Q: The target is YhjD from Bacillales, or possibly one domain of it: MTRIPEHDRNMIEKAIYLPMVITIFNLDLAVIEKSSFKLKKPYQELVEEALRIVQQELTVVRSFLRKENIKVSEMKRDKDFTMYSFIYKGFEEHHNYFNPRLRNKTEELLAYYLVKRLYEQ

The binder is a nanobody with this starting sequence: QLQLQESGPGLVKPSETLSLTCTVSGGSISNGLYIWGWIRQPPGKGLEWIGHIFYTGIFDYEPSLENRVTISVDTSKNQFSLKLSSVTAADTAVYYCAREDLLDTYDHRGQGTLVTVSS

Structure prediction before any mutation:
């Protein structure tokens, strides 16, 4: 049995992935701004709306973590791995994530927030 | 290089609205990686978080203050602001504007401005 309940683990993982998604959308807005697209505004608006949704979800996640006294921090990153520290109920755990797996999950989330969420009912 | 500067009245009467502006220079407020926040330090006490806002308008406020706080952003002026209504002597503090990262870390902070609530 892990010390961290599934719901709390899901919120902690969102606290890892949502900043990555925000980072990429923010970079993409800069790329679109400098691009040669003939009519940029619809693409900018699409990315900005997705960015707002992710920022709102991150706000909820961070509020939950504060109320539960949970801390998530990036400790170290190298070419292959990123290590995070989770502080939960006075316990500290170190979790080492494989960077290609972080990238693949982030891309999946980008596709979801950008497009796929619009087709879910 | 990035600098944040608070401005506004240093004296506010009880029951009135405290109004402060933070001017950001050396960088753009229109950056989704950062959150633009207000913190304060009452005399003899530690730092207290008031709230913050993304340039997109997404905000969050300290629950005990949320009914009196409004934080706004003006991207055209590269500024964000704080309004705190119905002030009392308990609101006397040094007020700081700050830039937060997505991991709850302040990486830049203004010099602070003292606001005194007094008749």
């Amino acid at each position: 049995m892990t010390r961290i309940p599934e719901h709390d683990r899901n919120m902690i993982e969102k606290a890892i992935y949502l900043p990555m998604v925000i980072t990429i959308f923010n970079l993409d807005l800069a790329v679109i701004e400098k691009s040669s697209f003939k009519l940029k505004k619809p693409y900018q608006e699409l990315v900005e709306e997705a960015l707002r949704i992710v920022q709102q979800e991150l706000t909820v996640v961070r509020s939950f973590l504060r109320k539960e006294n949970i801390k998530v921090s990036e400790m170290k990153r190298d070419k292959d791995f990123t290590m995070y520290s989770f502080i939960y109920k006075g316990f500290e755990e170190h979790h080492n994530y494989f960077n290609p797996r972080l990238r693949n999950k982030t891309e999946e989330l980008l596709a979801y927030y950008l497009v796929k969420r619009l087709y879910e009912q | 290089q990035l600098q944040l500067q608070e401005s506004g009245p240093g004296l506010v009467k009880p029951s009135e609205t405290l109004s402060l502006t933070c001017t950001v220079s050396g960088g753009s407020i229109s950056n989704g990686l950062y959150i633009w926040g207000w913190i304060r330090q009452p005399p003899g006490k530690g730092l207290e978080w008031i709230g913050h806002i993304f340039y997109t308008g997404i905000f969050d406020y300290e629950p005990s203050l949320e009914n009196r706080v409004t934080i706004s952003v003006d991207t055209s002026k590269n500024q964000f602001s704080l309004k705190l209504s119905s002030v009392t002597a308990a609101d006397t503090a040094v007020y700081y504007c700050a830039r937060e990262d997505l991991l709850d870390t302040y990486d830049h902070r203004g010099q602070g401005t003292l606001v005194t609530v007094s008749s």

Where do the two meet?

A: On a mostly helical surface of the target. With each chain numbered sequentially, the binder's CDR1 loop lies against target T23 and N26, while CDR2 follows a helix from target R52 to R66. CDR3 reaches target R62 and a nonpolar patch formed by target P19, I22 and L58. Every structure and outcome here is a computed prediction, unchecked by experiment.

Q: Taking this nanobody as the working design, what does G32P+Y55H+T56D do?

A: The backbone of binder G32 hydrogen-bonds to target N26, and binder Y55 grazes target L29, E48 and L51. Binder T56 rests against target R52 and hydrogen-bonds to target Q55. The variant is predicted to bind worse. It has no reliable placement on the target, and the loss cannot be assigned to any one mutation.

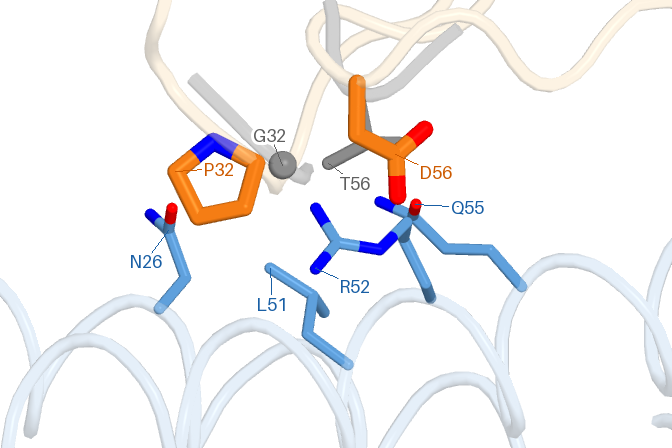
G32P and T56D laid onto the working design's pose, with old side chains gray, new ones orange and target N26, L51, R52 and Q55 blue. Throughout, dashed lines are the polar contacts of just the one model drawn; a bond that most other predictions lack is treated as absent in the text.

Q: What about F54A in CDR2?

A: The ring of binder F54 lies against target Q55, and the predicted effect of replacing it is negative. The new contacts are uncertain, but alanine's methyl group probably cannot cover the glutamine as a broad ring does.

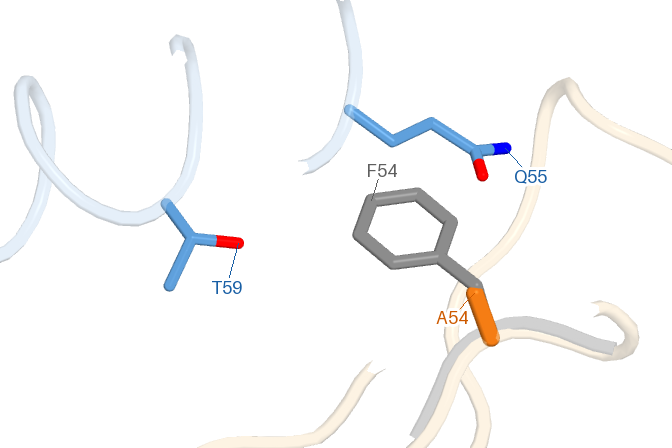
F54A overlaid on the working design's pose, beside target Q55 and T59.

Q: How does T56R fare?

A: It replaces the threonine that touches target R52 and bonds to Q55, and is computed to be unfavorable. No dependable pose emerges. A long, positive side chain may be hard to fit beside the target's own arginine.

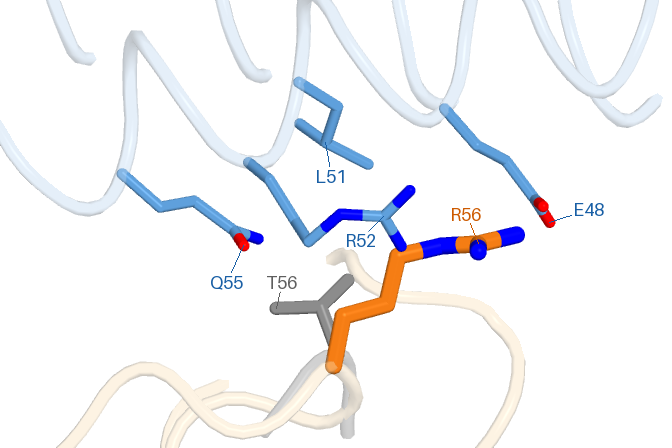
T56R in the working design's pose, near target E48, L51, R52 and Q55.

Q: And Y55T, one position back?

A: Binder Y55 only brushes target L29, E48 and L51. The mutation is expected to hurt, and it leaves the binding geometry unresolved. Such light contacts do not readily explain the loss, though the ring might support the loop's shape.

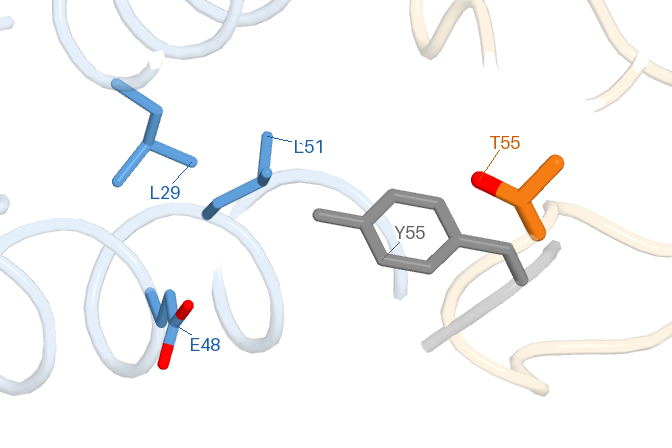
Y55T with target L29, E48 and L51.

Q: What happens with F54S?

A: This again removes the ring from target Q55, and the variant is predicted to bind worse. Its placement is unclear. Since alanine and serine both fall short, the likely cause is lost side-chain surface, which a hydroxyl does not make up for.

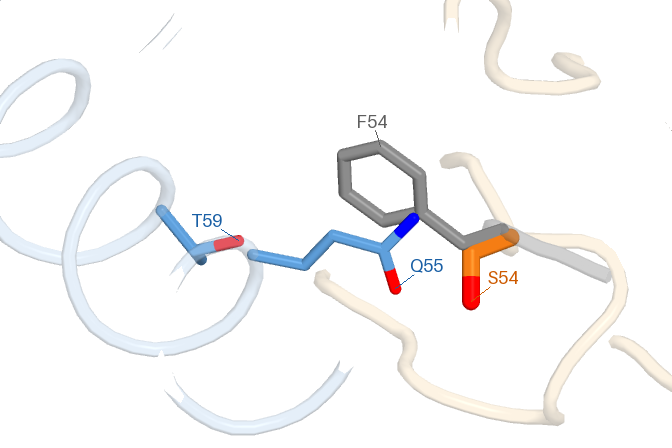
F54S superimposed on the working design's pose, with target Q55 and T59.

Q: Further along CDR2, what does I58S do?

A: Binder I58 nestles against target Q55 and Q56. Serine has a negative predicted effect, with no trustworthy pose. Glutamines have nonpolar stems beneath their polar tips, and isoleucine plausibly covers these better than a small, polar residue can.

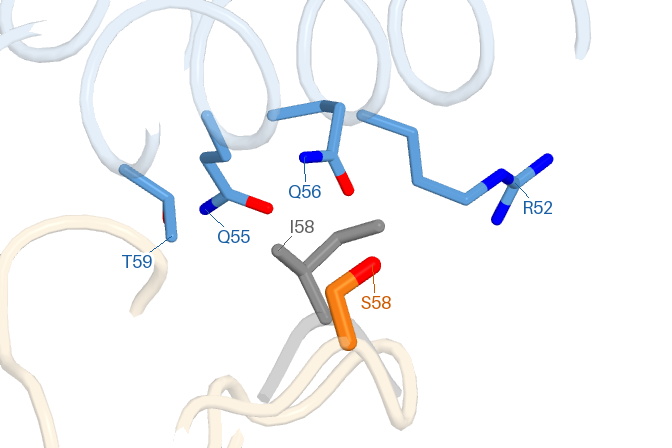
I58S set in the working design's pose, facing target R52, Q55, Q56 and T59.

Q: And a ring there, with I58H?

A: Giving up isoleucine's contacts with target Q55 and Q56 for histidine is computed to be unfavorable. Where the ring would settle is unknown. Bulk alone seems insufficient, perhaps because histidine is flatter and more polar.

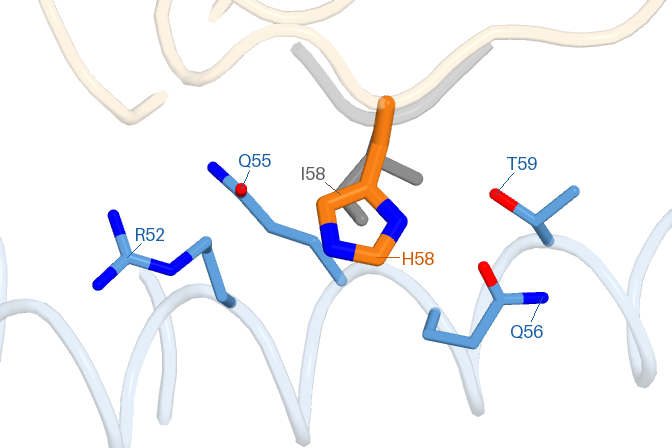
I58H laid onto the working design's pose, near target R52, Q55, Q56 and T59.

Q: What about I58R?

A: The same packing against target Q55 and Q56 is at stake, and arginine is expected to hurt. No clear arrangement is predicted. Its charge could be unwelcome near target R52, but the simplest reading of all three replacements is a preference for compact, nonpolar bulk.

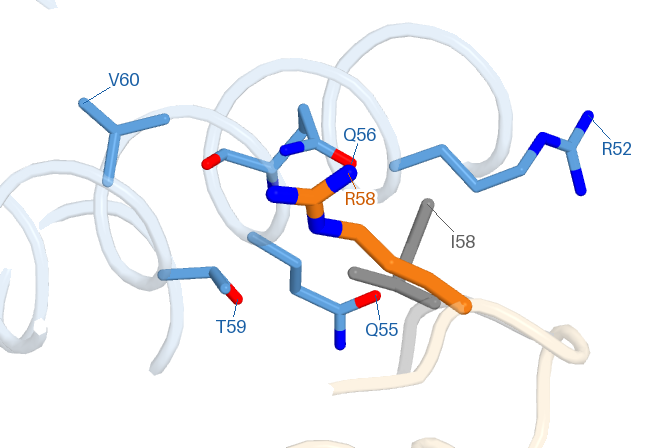
I58R in the working design's pose, with target R52, Q55, Q56, T59 and V60.

Q: How does Y55R+D60L+L102I compare?

A: Binder Y55 skims target L29, E48 and L51, while binder D60 touches target T59 and forms a salt bridge with R66. Binder L102 covers target P19, I22 and L58. The combined predicted effect is negative, and the pose is uncertain. Losing a ring, removing a charge or moving a branch point on the nonpolar patch could each contribute.

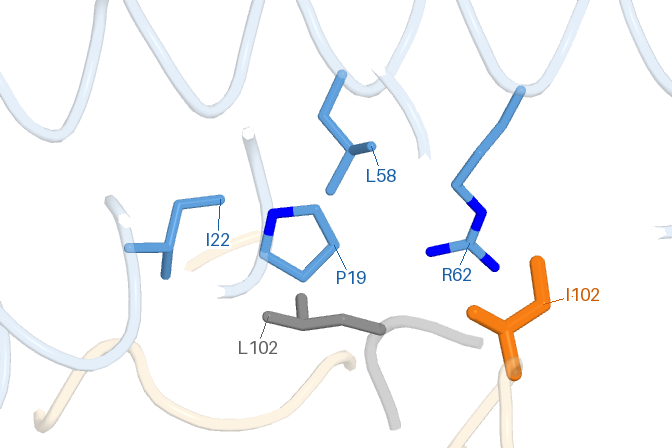
L102I overlaid on the working design's pose, among target P19, I22, L58 and R62.

Q: In CDR1, what does L33D do?

A: Binder L33 leans on target T23 and N26. With aspartate, the nanobody is predicted to bind worse and cannot be placed reliably. A short, charged side chain probably loses packing and is costly to shield from water.

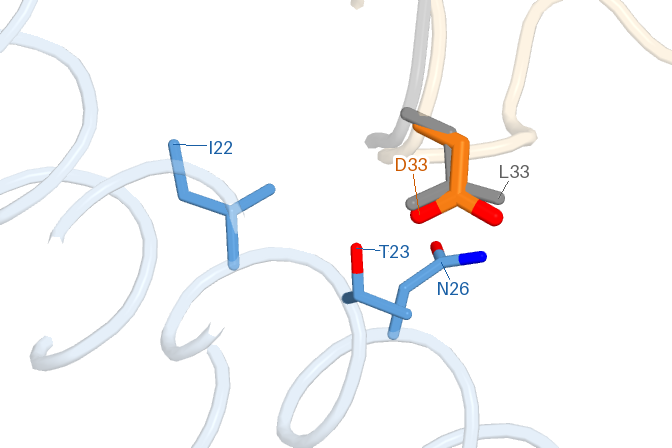
L33D set in the working design's pose, beside target I22, T23 and N26.

Q: And T56Q?

A: Exchanging the threonine that contacts target R52 and Q55 for glutamine is computed to be unfavorable. The new contacts cannot be established. Glutamine is neutral, so charge cannot explain both this and T56R, and excess length is a likelier shared problem.

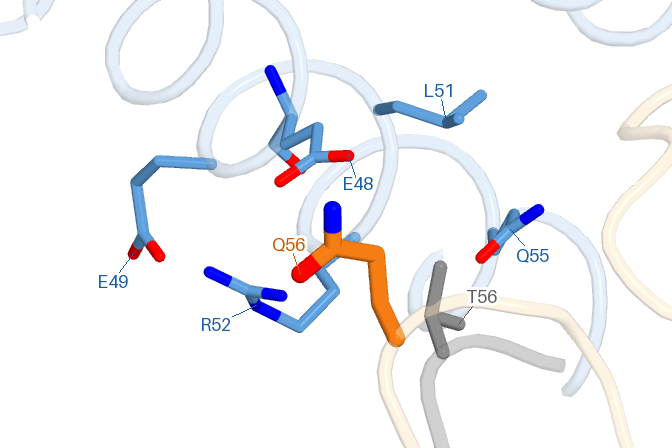
T56Q superimposed on the working design's pose, with target E48, E49, L51, R52 and Q55.

Q: In CDR3, what happens with D104G?

A: Binder D104 lies against target R62 and forms a salt bridge with it. The variant is predicted to bind far better and becomes the working design. G104 hardly reaches that arginine. Elsewhere, binder T56 gains packing against target Q55, and binder N31 loses its hydrogen bond to target N26. These contacts do not explain so large a gain. Glycine may allow a backbone shape that aspartate resists, or relieve crowding of negative charge near binder E100.

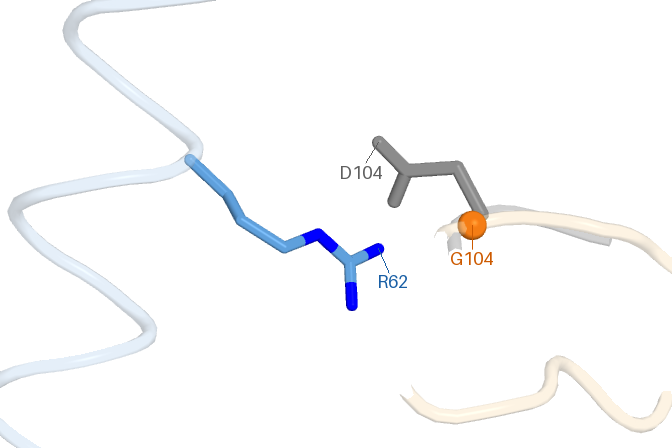
D104G beside target R62.

Q: With D104G carried forward, what does I58T do?

A: Binder I58 now touches target R52, Q55 and Q56. The predicted effect is strongly negative. Threonine stays against both target glutamines but loses R52. It branches like isoleucine, so the missing length and nonpolar surface are probably what matter.

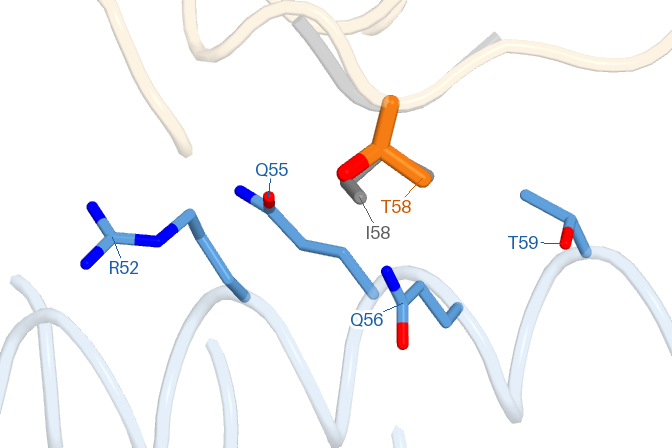
I58T with target R52, Q55, Q56 and T59.

Q: How about E100D?

A: Binder E100 forms a salt bridge with target R62, and shortening it is expected to hurt badly. The variant has no well-defined pose. The charge is unchanged, which suggests that glutamate's extra reach matters, either for meeting the arginine or for organizing CDR3.

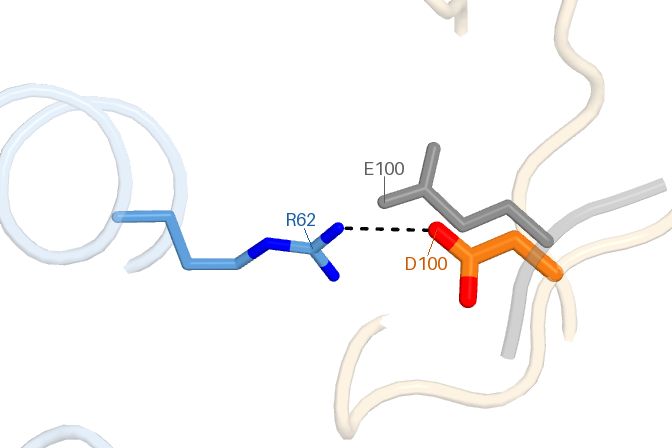
E100D near target R62.

Q: What does D60Q do?

A: Binder D60 sits against target T59 and pairs with the charge of target R66. The mutation is computed to be highly unfavorable. Glutamine loses both contacts and hydrogen-bonds to target S63 instead, apparently a poor exchange for the salt bridge.

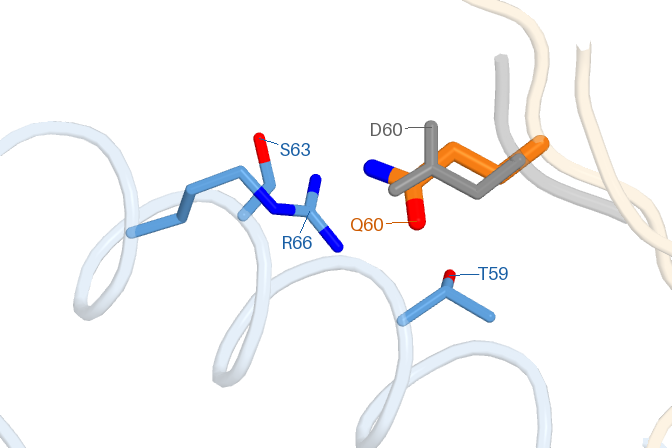
D60Q with target T59, S63 and R66.

Q: And L33R+I58T+E100D together?

A: Binder L33 contacts target T23 and N26, binder I58 meets target R52, Q55 and Q56, and binder E100 pairs with target R62. This variant is predicted to bind far worse, with no dependable placement. I58T and E100D each carry a large penalty alone, so the part played by L33R is unknown.

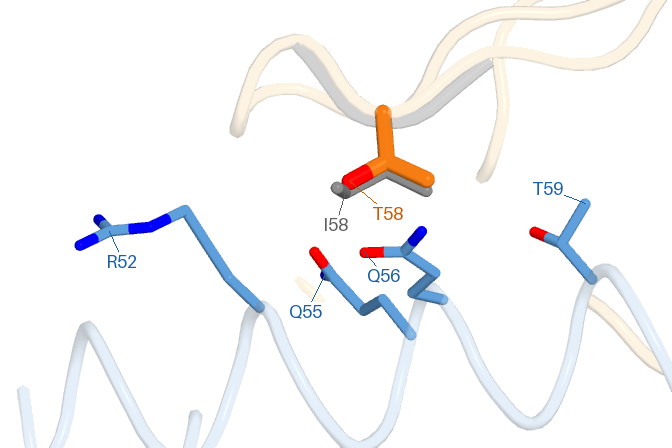
I58T laid onto the working design's pose, beside target R52, Q55, Q56 and T59.

Q: What about an aromatic residue, with D60Y?

A: It replaces the aspartate that touches target T59 and bridges to R66, and the predicted effect is large and negative. Tyrosine lies against target T59 and S63 and hydrogen-bonds to the latter. Like glutamine, it finds new contacts but lacks a charge, which points to the pairing with target R66 as this position's main contribution.

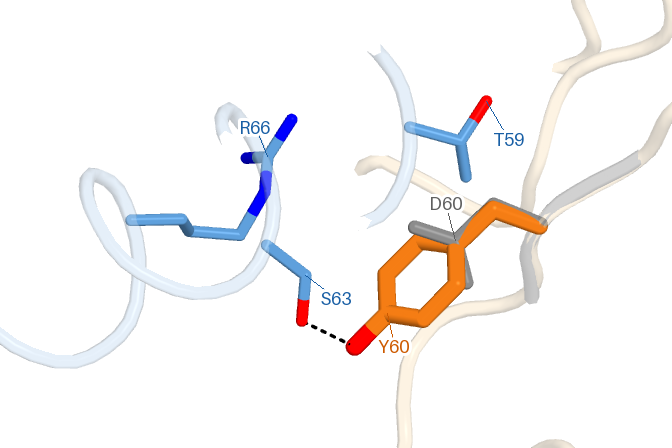
D60Y facing target T59, S63 and R66.

Q: Back in CDR1, how does G32N fare?

A: Binder G32 meets target N26 through a backbone hydrogen bond. Asparagine is expected to help, and it joins D104G in the working design. N32 hydrogen-bonds to target N26, rests on target L51 and bonds through its backbone to target Q55. Binder L33 also gains target I22, and binder D60 adds a hydrogen bond to target S63, while binder T56 loses its packing against target Q55. The benefit plausibly comes from one residue linking two helical stretches of the target.

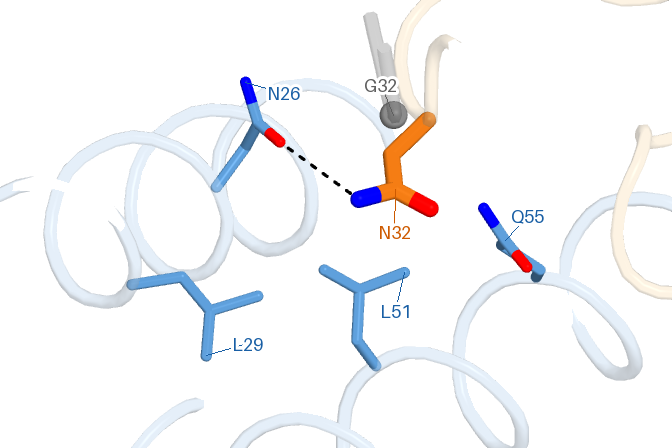
G32N among target N26, L29, L51 and Q55.

Q: What does I35F+T56S+T105D do on that background?

A: Binder I35 and T105 have no consistent contact with the target, and binder T56 hydrogen-bonds to target Q55. The combination is computed to be favorable, so all three mutations are kept. F35 grazes target T59 and R62, S56 only brushes target Q55, and D105 forms a salt bridge with K71 on a target strand. Binder I58 also picks up target T59. The new charge pair and the added packing may both contribute, but no variant separates the mutations.

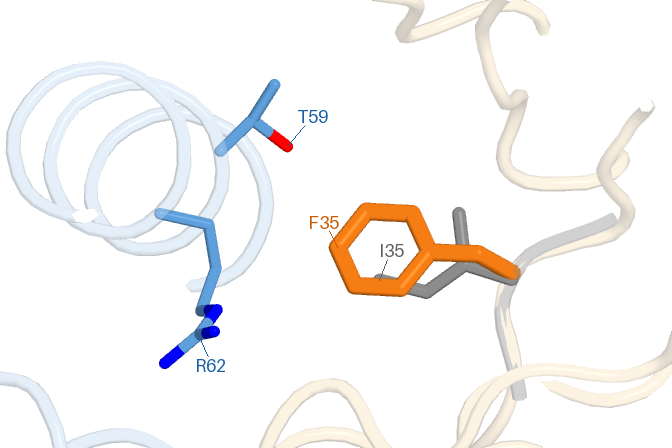
I35F beside target T59 and R62.

Q: Which design ranks best overall?

A: The one carrying G32N+I35F+T56S+D104G+T105D: QLQLQESGPGLVKPSETLSLTCTVSGGSISNNLYFWGWIRQPPGKGLEWIGHIFYSGIFDYEPSLENRVTISVDTSKNQFSLKLSSVTAADTAVYYCAREDLLGDYDHRGQGTLVTVSS

It is predicted to bind far better than the starting nanobody, and its interface is modelled with confidence. That interface also includes binder framework residue W49 against target R66, and a backbone hydrogen bond from binder L103 to target R62.

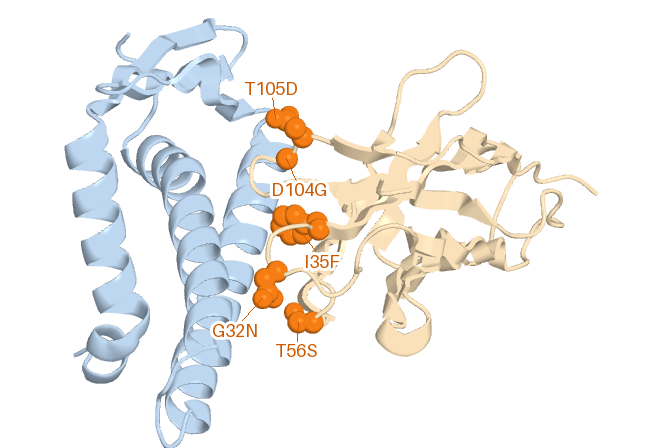
The whole final complex, with the target pale blue, the binder pale orange and side chains that differ from the start as orange spheres.

Q: So what does this target want from a binder?

A: The predictions favor nonpolar packing along its helices. That means binder L33 against target I22, T23 and N26, a ring at binder 54 over target Q55, and isoleucine at binder 58 against target Q55, Q56 and T59. Binder L102 covers the nonpolar patch, though it is never varied alone. Around these, they favor asparagine at binder 32 to link target N26 and Q55, aspartate at binder 60 for target R66, and glycine at binder 104. Aspartate at binder 105 reaches target K71, but is supported only together with binder F35 and S56.

They also favor keeping binder Y55 and E100, although neither is among the final design's main contacts. They weigh against small residues at binder 54, long ones at 56, polar or charged ones at 58, aspartate at 33 and neutral replacements at 60. Each salt bridge needs its own judgment, since removing the acid at binder 60 is predicted to hurt greatly, while exchanging the one at 104 for glycine is predicted to help greatly.